Designing a minibinder against a tick fibrinogen domain protein

The target is a fibrinogen C-terminal domain-containing protein from hard ticks (Ixodidae), and the sequence shown may be one domain of it. The site combines a strand that can pair with the binder's backbone, a neighbouring helical surface and several loops.

Target sequence: MPIIHSSHLAAGNEALHALTSGDEAMAFRVVLANNTREKASVDYESVKVDSEANLYKIHLGKFLGPDGWDSMVTSNGQNFSTYDRDNDLWPDNCAVTFRGAWWYNRCHSANLNGLNLNGAHDSFADGMEWSLRGYTTPLHYYSFPSAHMMIRPISSSRS

Starting binder, 63 residues: MKKPKTKNYWFGIDLKTGIIYVIPDSLVEKFLDQLEGGRPVPKDASEEELEEVAEEIIEELKQ

All structures and outcomes here are computed, so each change in binding is a prediction rather than a measurement. Each step mutates the parent sequence, meaning the best design so far. Target residues are labelled as such, and all others belong to the binder.

1. Loop residue Thr6 grazes target Ser155 and Ser156, while Leu50, in the second helix, has no lasting contact. What do Thr6Ser and Leu50Phe do?

Prediction: The pair scores above the parent sequence and is kept. Ser6 has no stable contact, but Phe50 rests against target Ala15 and Leu19. A ring covering this nonpolar helical patch is the likelier source of the gain, though neither mutation is isolated here.

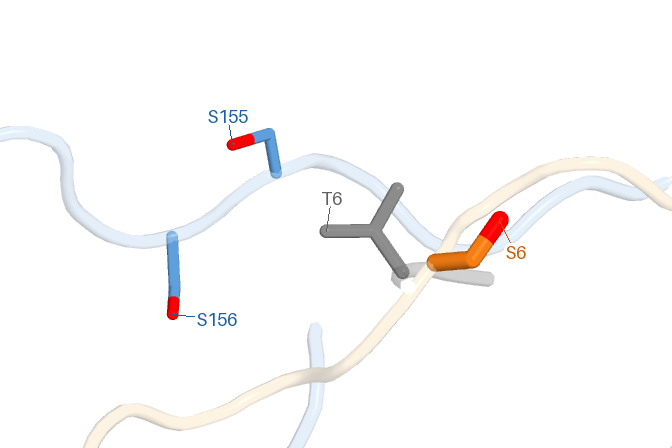
Thr6Ser near target Ser155 and Ser156, with the old side chain gray, the new one orange and target residues blue. Here and below, any dashes link polar atoms that lie close in one sampled model; the text goes by what most predictions agree on, which may be fewer bonds.

2. Phe11, in the first strand, contacts target Leu19 and Met26 and shares a backbone hydrogen bond with target Ile151. Ile20, in the second strand, brushes target Ala15, and Glu47, in the second helix, skims target Ala18, Ser21 and Gly22. How do Phe11Tyr, Ile20Leu and Glu47Arg fare?

Prediction: Together they score above the parent sequence, and all three carry forward. Tyr11 keeps the backbone bond and lies against target Leu19, Ile151 and Pro153, while Leu20 and Arg47 make only light contact. Tyrosine may suit a partly exposed nonpolar surface, but the credit cannot be divided.

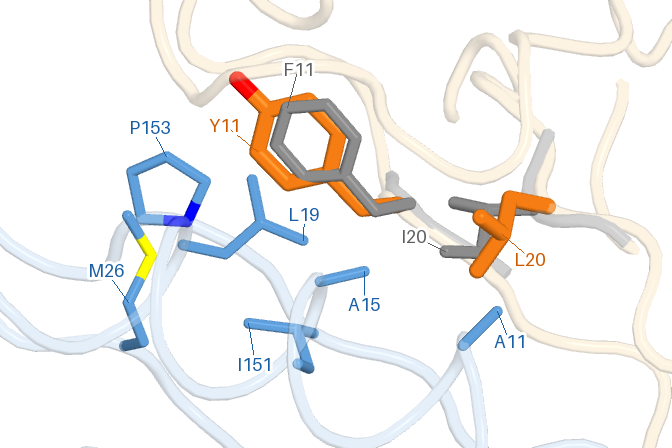
Phe11Tyr and Ile20Leu with target Ala15, Leu19, Met26, Ile151 and Pro153.

3. First-strand Tyr9 lies on target Pro153, loop residue Lys16 hydrogen-bonds to target Asn116 and the backbone of target Pro145, and first-helix Phe31 meets target His148. What follows from Tyr9Phe, Lys16Gln and Phe31Tyr?

Prediction: The variant scores about level with the parent sequence, which stays. Gln16 adds a hydrogen bond to the backbone of target Phe144, and Tyr31 adds one to target His148. These bonds may only replace ones made with water.

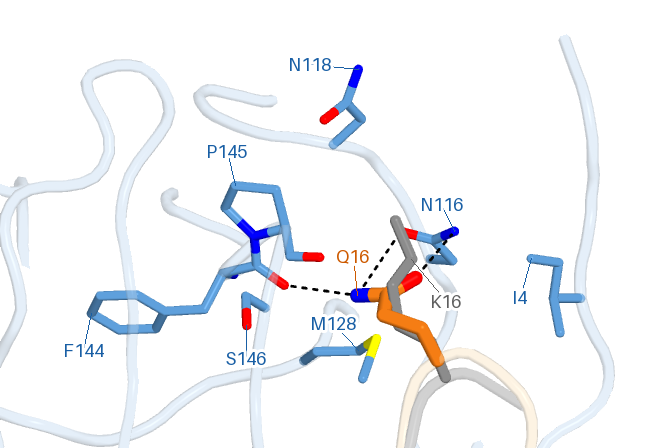
Lys16Gln with target Asn116, Met128, Phe144 and Pro145.

4. Asp33, in the first helix, forms a salt bridge with target Lys39, and Phe50 covers target Ala15 and Leu19. Where do Asp33Glu and Phe50Leu leave the design?

Prediction: It scores below the parent sequence and is dropped. Glu33 preserves the salt bridge, whereas Leu50 loses target Ala15, so reduced cover of the helix is the probable cost.

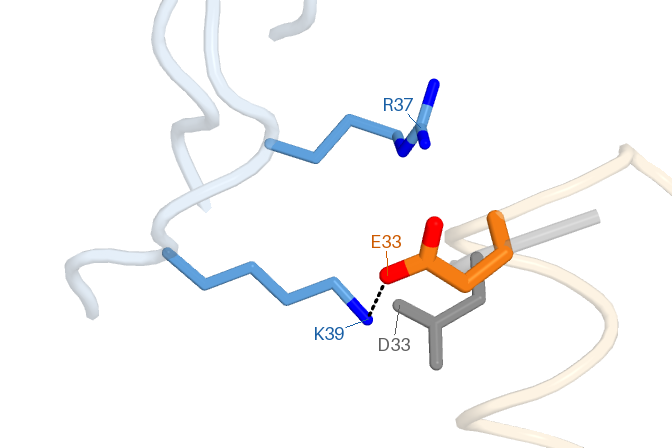
Asp33Glu with target Arg37 and Lys39.

5. Tyr9 rests its ring on target Pro153. What is the effect of Tyr9Ile alone?

Prediction: This mutation scores above the parent sequence and is retained. Ile9 only grazes target Arg152 and Pro153. Nearby, Ser6 gains target Pro153, Tyr11 trades that residue for target Met26, and Lys7 loses its salt bridge to target Glu24. The contacts give no clear explanation, though a beta-branched side chain may steady the strand.

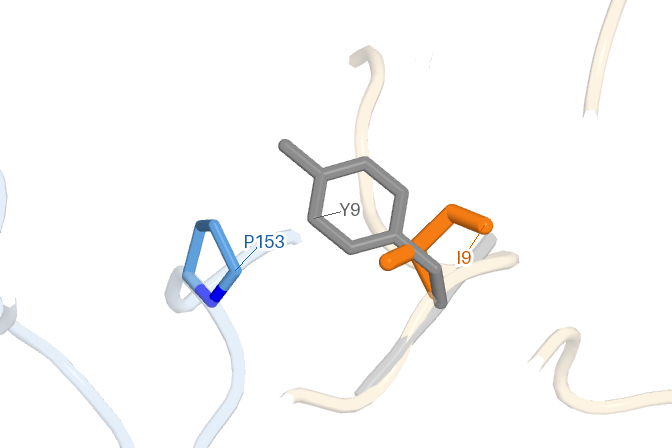
Tyr9Ile beside target Pro153.

6. First-strand Asp14 contacts target His148, loop residue Leu15 nestles among target Leu112, Ala147 and Met149, and Phe50 spans target Ala15 and Leu19. How do Asp14Ile, Leu15Ala and Phe50Leu compare?

Prediction: The combination scores below the parent sequence and is set aside. Ile14 makes only faint contact, Ala15 of the binder no longer reaches target Met149, and Leu50 again loses target Ala15. Any of these losses could contribute.

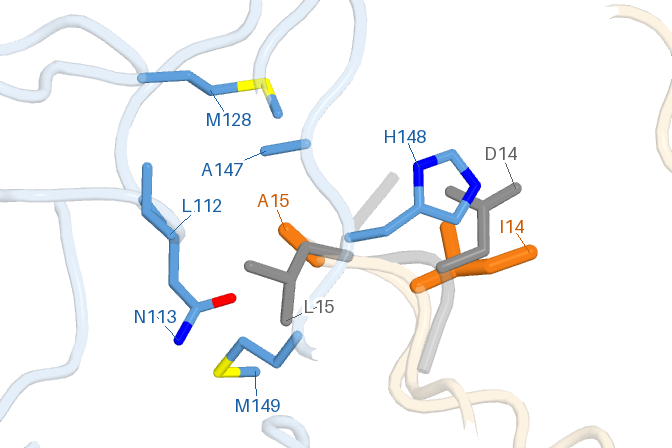
Leu15Ala and Asp14Ile with target Leu112, Ala147, His148 and Met149.

7. Tyr11 lies against target Leu19 and Met26, while Asp14 and Phe31 both touch target His148. What happens with Tyr11Phe, Asp14Phe and Phe31Tyr?

Prediction: The result scores far below the parent sequence and is discarded. The binder shifts position, Phe11 loses target Met26, Tyr31 has no stable contact, and Leu15 leaves target Leu112. Phe14 still meets target His148 and may crowd that area, but no single cause is established.

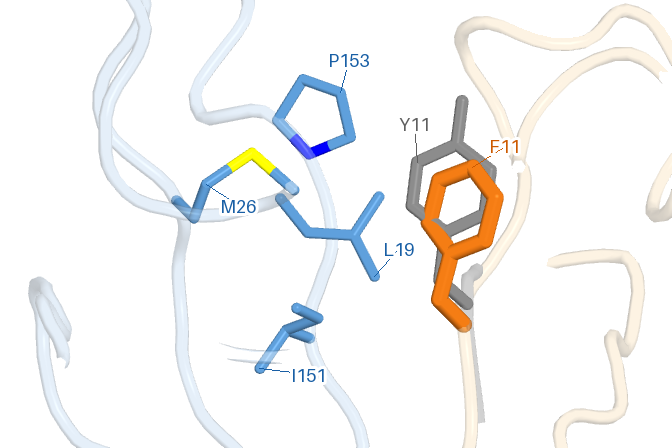
Tyr11Phe with target Leu19, Met26, Ile151 and Pro153.

8. Gly18, in the second strand, only brushes target His8. Does Gly18Glu change anything?

Prediction: It scores much the same as the parent sequence and is not adopted. Glu18 merely skims target His8 and Leu9, which suggests a peripheral position.

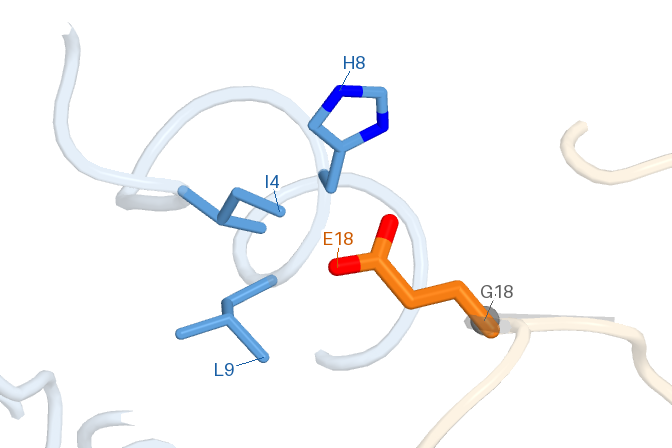
Gly18Glu with target Ile4, His8 and Leu9.

9. Arg47 now forms a salt bridge with target Glu24 and a hydrogen bond to the backbone of target Leu19, and Phe50 covers target Ala15 and Leu19. What comes of Arg47Met and Phe50Ile?

Prediction: The pair scores on a par with the parent sequence, which remains in place. Met47 settles against target Ala18 and Leu19, which Ile50 only grazes. The binder also shifts, bringing Leu15 to target Gly12 and Phe80, so new nonpolar contacts may offset those lost.

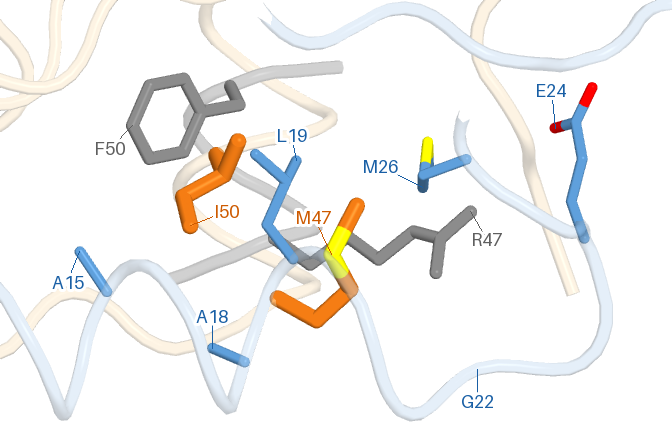
Arg47Met and Phe50Ile with target Ala15, Ala18, Leu19 and Glu24.

10. Gly18 brushes target His8, second-strand Ile23 contacts target Met150, and loop residue Pro40 has no lasting contact. How does the design respond to Gly18Glu, Ile23Val and Pro40Ile?

Prediction: It scores above the parent sequence and replaces it. Glu18 and Ile40 have no stable target contact, and Val23 only just reaches target Met150. However, Tyr21 now hydrogen-bonds to target His148, which Phe31 leaves, and Asp33 meets target Arg37. The benefit may therefore be indirect.

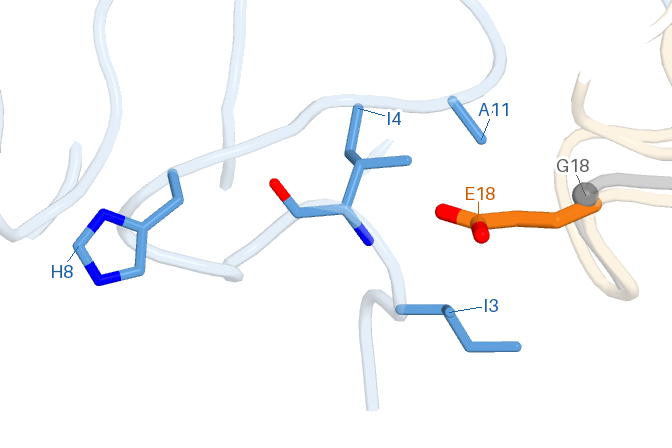
Gly18Glu with target Ile3, Ile4, His8 and Ala11.

11. First-strand Ile13 fits against target Gly12 and Leu16, first-helix Val28 against target Met150, and Phe50 against target Ala15 and Leu19. What do Ile13Phe, Val28Leu and Phe50Tyr bring?

Prediction: These mutations score below the parent sequence and are left behind. Leu28 and Tyr50 keep the same partners. Phe13 holds its backbone bond to target Met149 but loses target Leu16, so the ring may fit poorly, although the other mutations could share the cost.

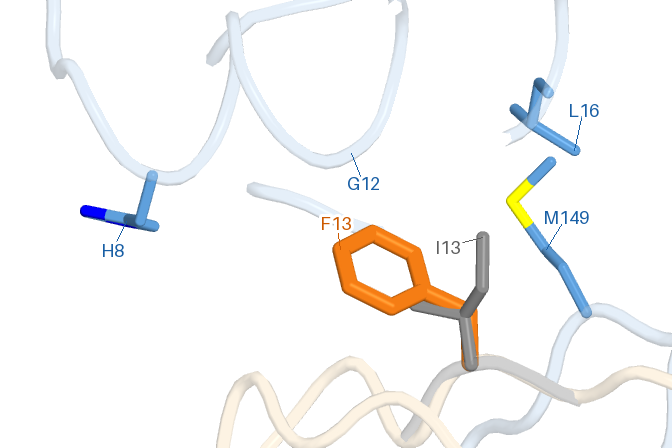
Ile13Phe with target Gly12, Leu16 and Met149.

12. Tyr11 contacts target Leu19, Met26 and Ile151, while Glu18 has no regular partner. How do Tyr11Leu and Glu18Asn score?

Prediction: They score far below the parent sequence, and neither is kept. Leu11 retains the backbone bond but loses target Met26, and Ile13 loses target Leu16. Since Asn18 also lacks a partner, removal of the tyrosine is the likelier cause.

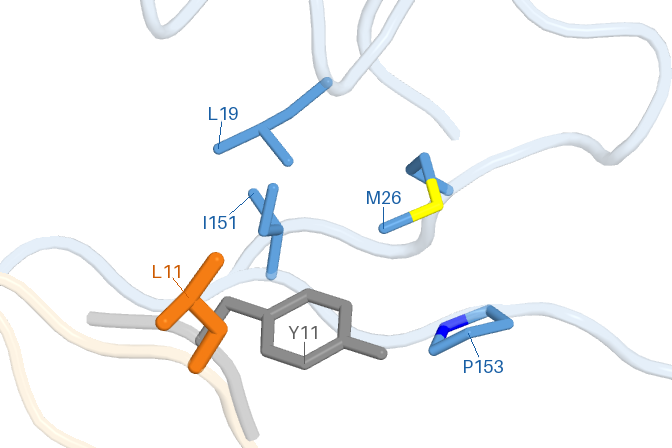
Tyr11Leu with target Leu19, Met26, Ile151 and Pro153.

13. Leu15 sits among target Leu112, Ala147 and Met149, with a backbone hydrogen bond to that alanine. What does Leu15Arg do?

Prediction: The design scores about even with the parent sequence, so leucine stays. Arg15 keeps the backbone bond, still touches target Leu112 and Met149, and hydrogen-bonds to target Asn113. Its long hydrocarbon stem probably stands in for leucine.

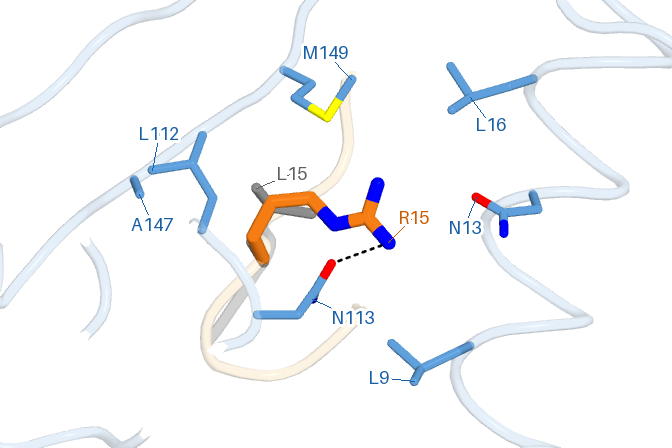
Leu15Arg with target Leu112, Asn113, Ala147 and Met149.

14. With Leu15 still against target Leu112, Ala147 and Met149, how does Leu15Met fare?

Prediction: It scores neither clearly above nor below the parent sequence and is not taken up. Met15 keeps those partners and adds target His148. This spot seems to accept various side chains long enough to reach target Met149.

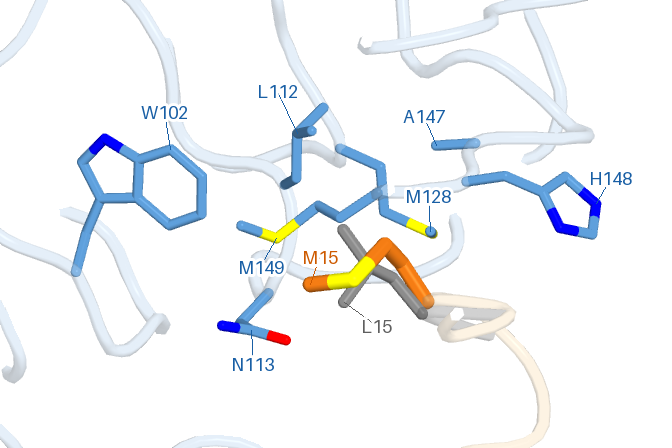
Leu15Met with target Leu112, Ala147, His148 and Met149.

15. First-strand Trp10 spreads over target Arg29, Met150, Ile151 and Arg152, Glu18 has no lasting contact, and first-helix Glu29 grazes target Lys39. What results from Trp10Gln, Glu18Met and Glu29Ser?

Prediction: Scoring below the parent sequence, the variant is dropped. Gln10 retains only target Arg152, Met18 brushes target Gly12 and Asn113, and Ser29 has no stable partner. Losing the broad indole surface is the most plausible reason.

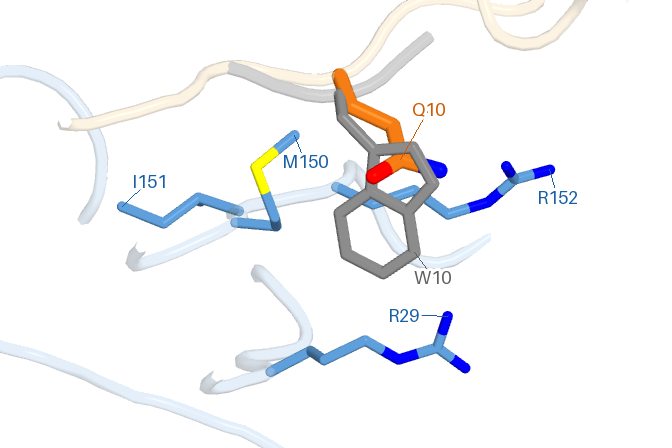
Trp10Gln with target Arg29, Met150, Ile151 and Arg152.

16. Phe50 lies across target Ala15 and Leu19. What is the effect of Phe50Val alone?

Prediction: The mutant scores far below the parent sequence, so phenylalanine stays. Val50 hardly reaches target Leu19, Leu20 loses target Ala15, and Tyr21 parts from target His148. Valine is probably too small to cover the patch. Isoleucine was tolerated in step 9, but alongside Met47 and with the binder shifted.

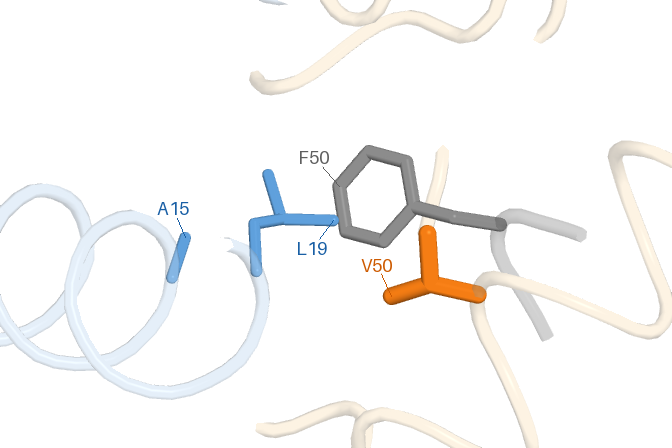
Phe50Val with target Ala15 and Leu19.

The best design is the one from step 10, which scores far above the start and has a confidently predicted interface. It carries Thr6Ser, Tyr9Ile, Phe11Tyr, Gly18Glu, Ile20Leu, Ile23Val, Pro40Ile, Glu47Arg and Leu50Phe.

Final sequence: MKKPKSKNIWYGIDLKTEILYVVPDSLVEKFLDQLEGGRIVPKDASREEFEEVAEEIIEELKQ

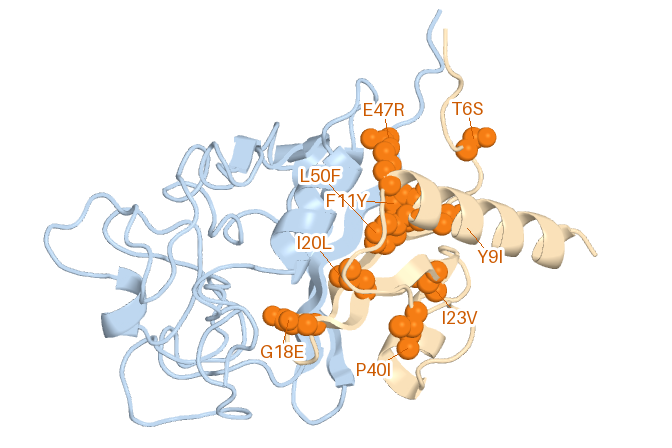
The final complex, with the target pale blue, the binder pale orange and side chains that differ from the start as orange spheres.

The predictions favor a binder whose backbone at positions 11, 13 and 15 pairs with target Ile151, Met149 and Ala147. Along this stretch they prefer isoleucine to tyrosine at 9. Judging from combined mutations, they also favor tryptophan at 10, tyrosine at 11 and isoleucine at 13. Position 15 accepts leucine, methionine or arginine.

On the target's helix, they favor phenylalanine at binder position 50, over target Ala15 and Leu19. Around this core, Tyr21 hydrogen-bonds to target His148, and Asp25, Asp33 and Arg47 form salt bridges with target Arg152, Lys39 and Glu24, respectively, though none of these is shown to be essential.

The clearest thing to avoid is valine at 50. Smaller side chains at 10, 11 or 15, leucine at 50, a ring at 13 and bulky nonpolar residues at 14 also look unfavorable for predicted binding, although each was tried only alongside other mutations.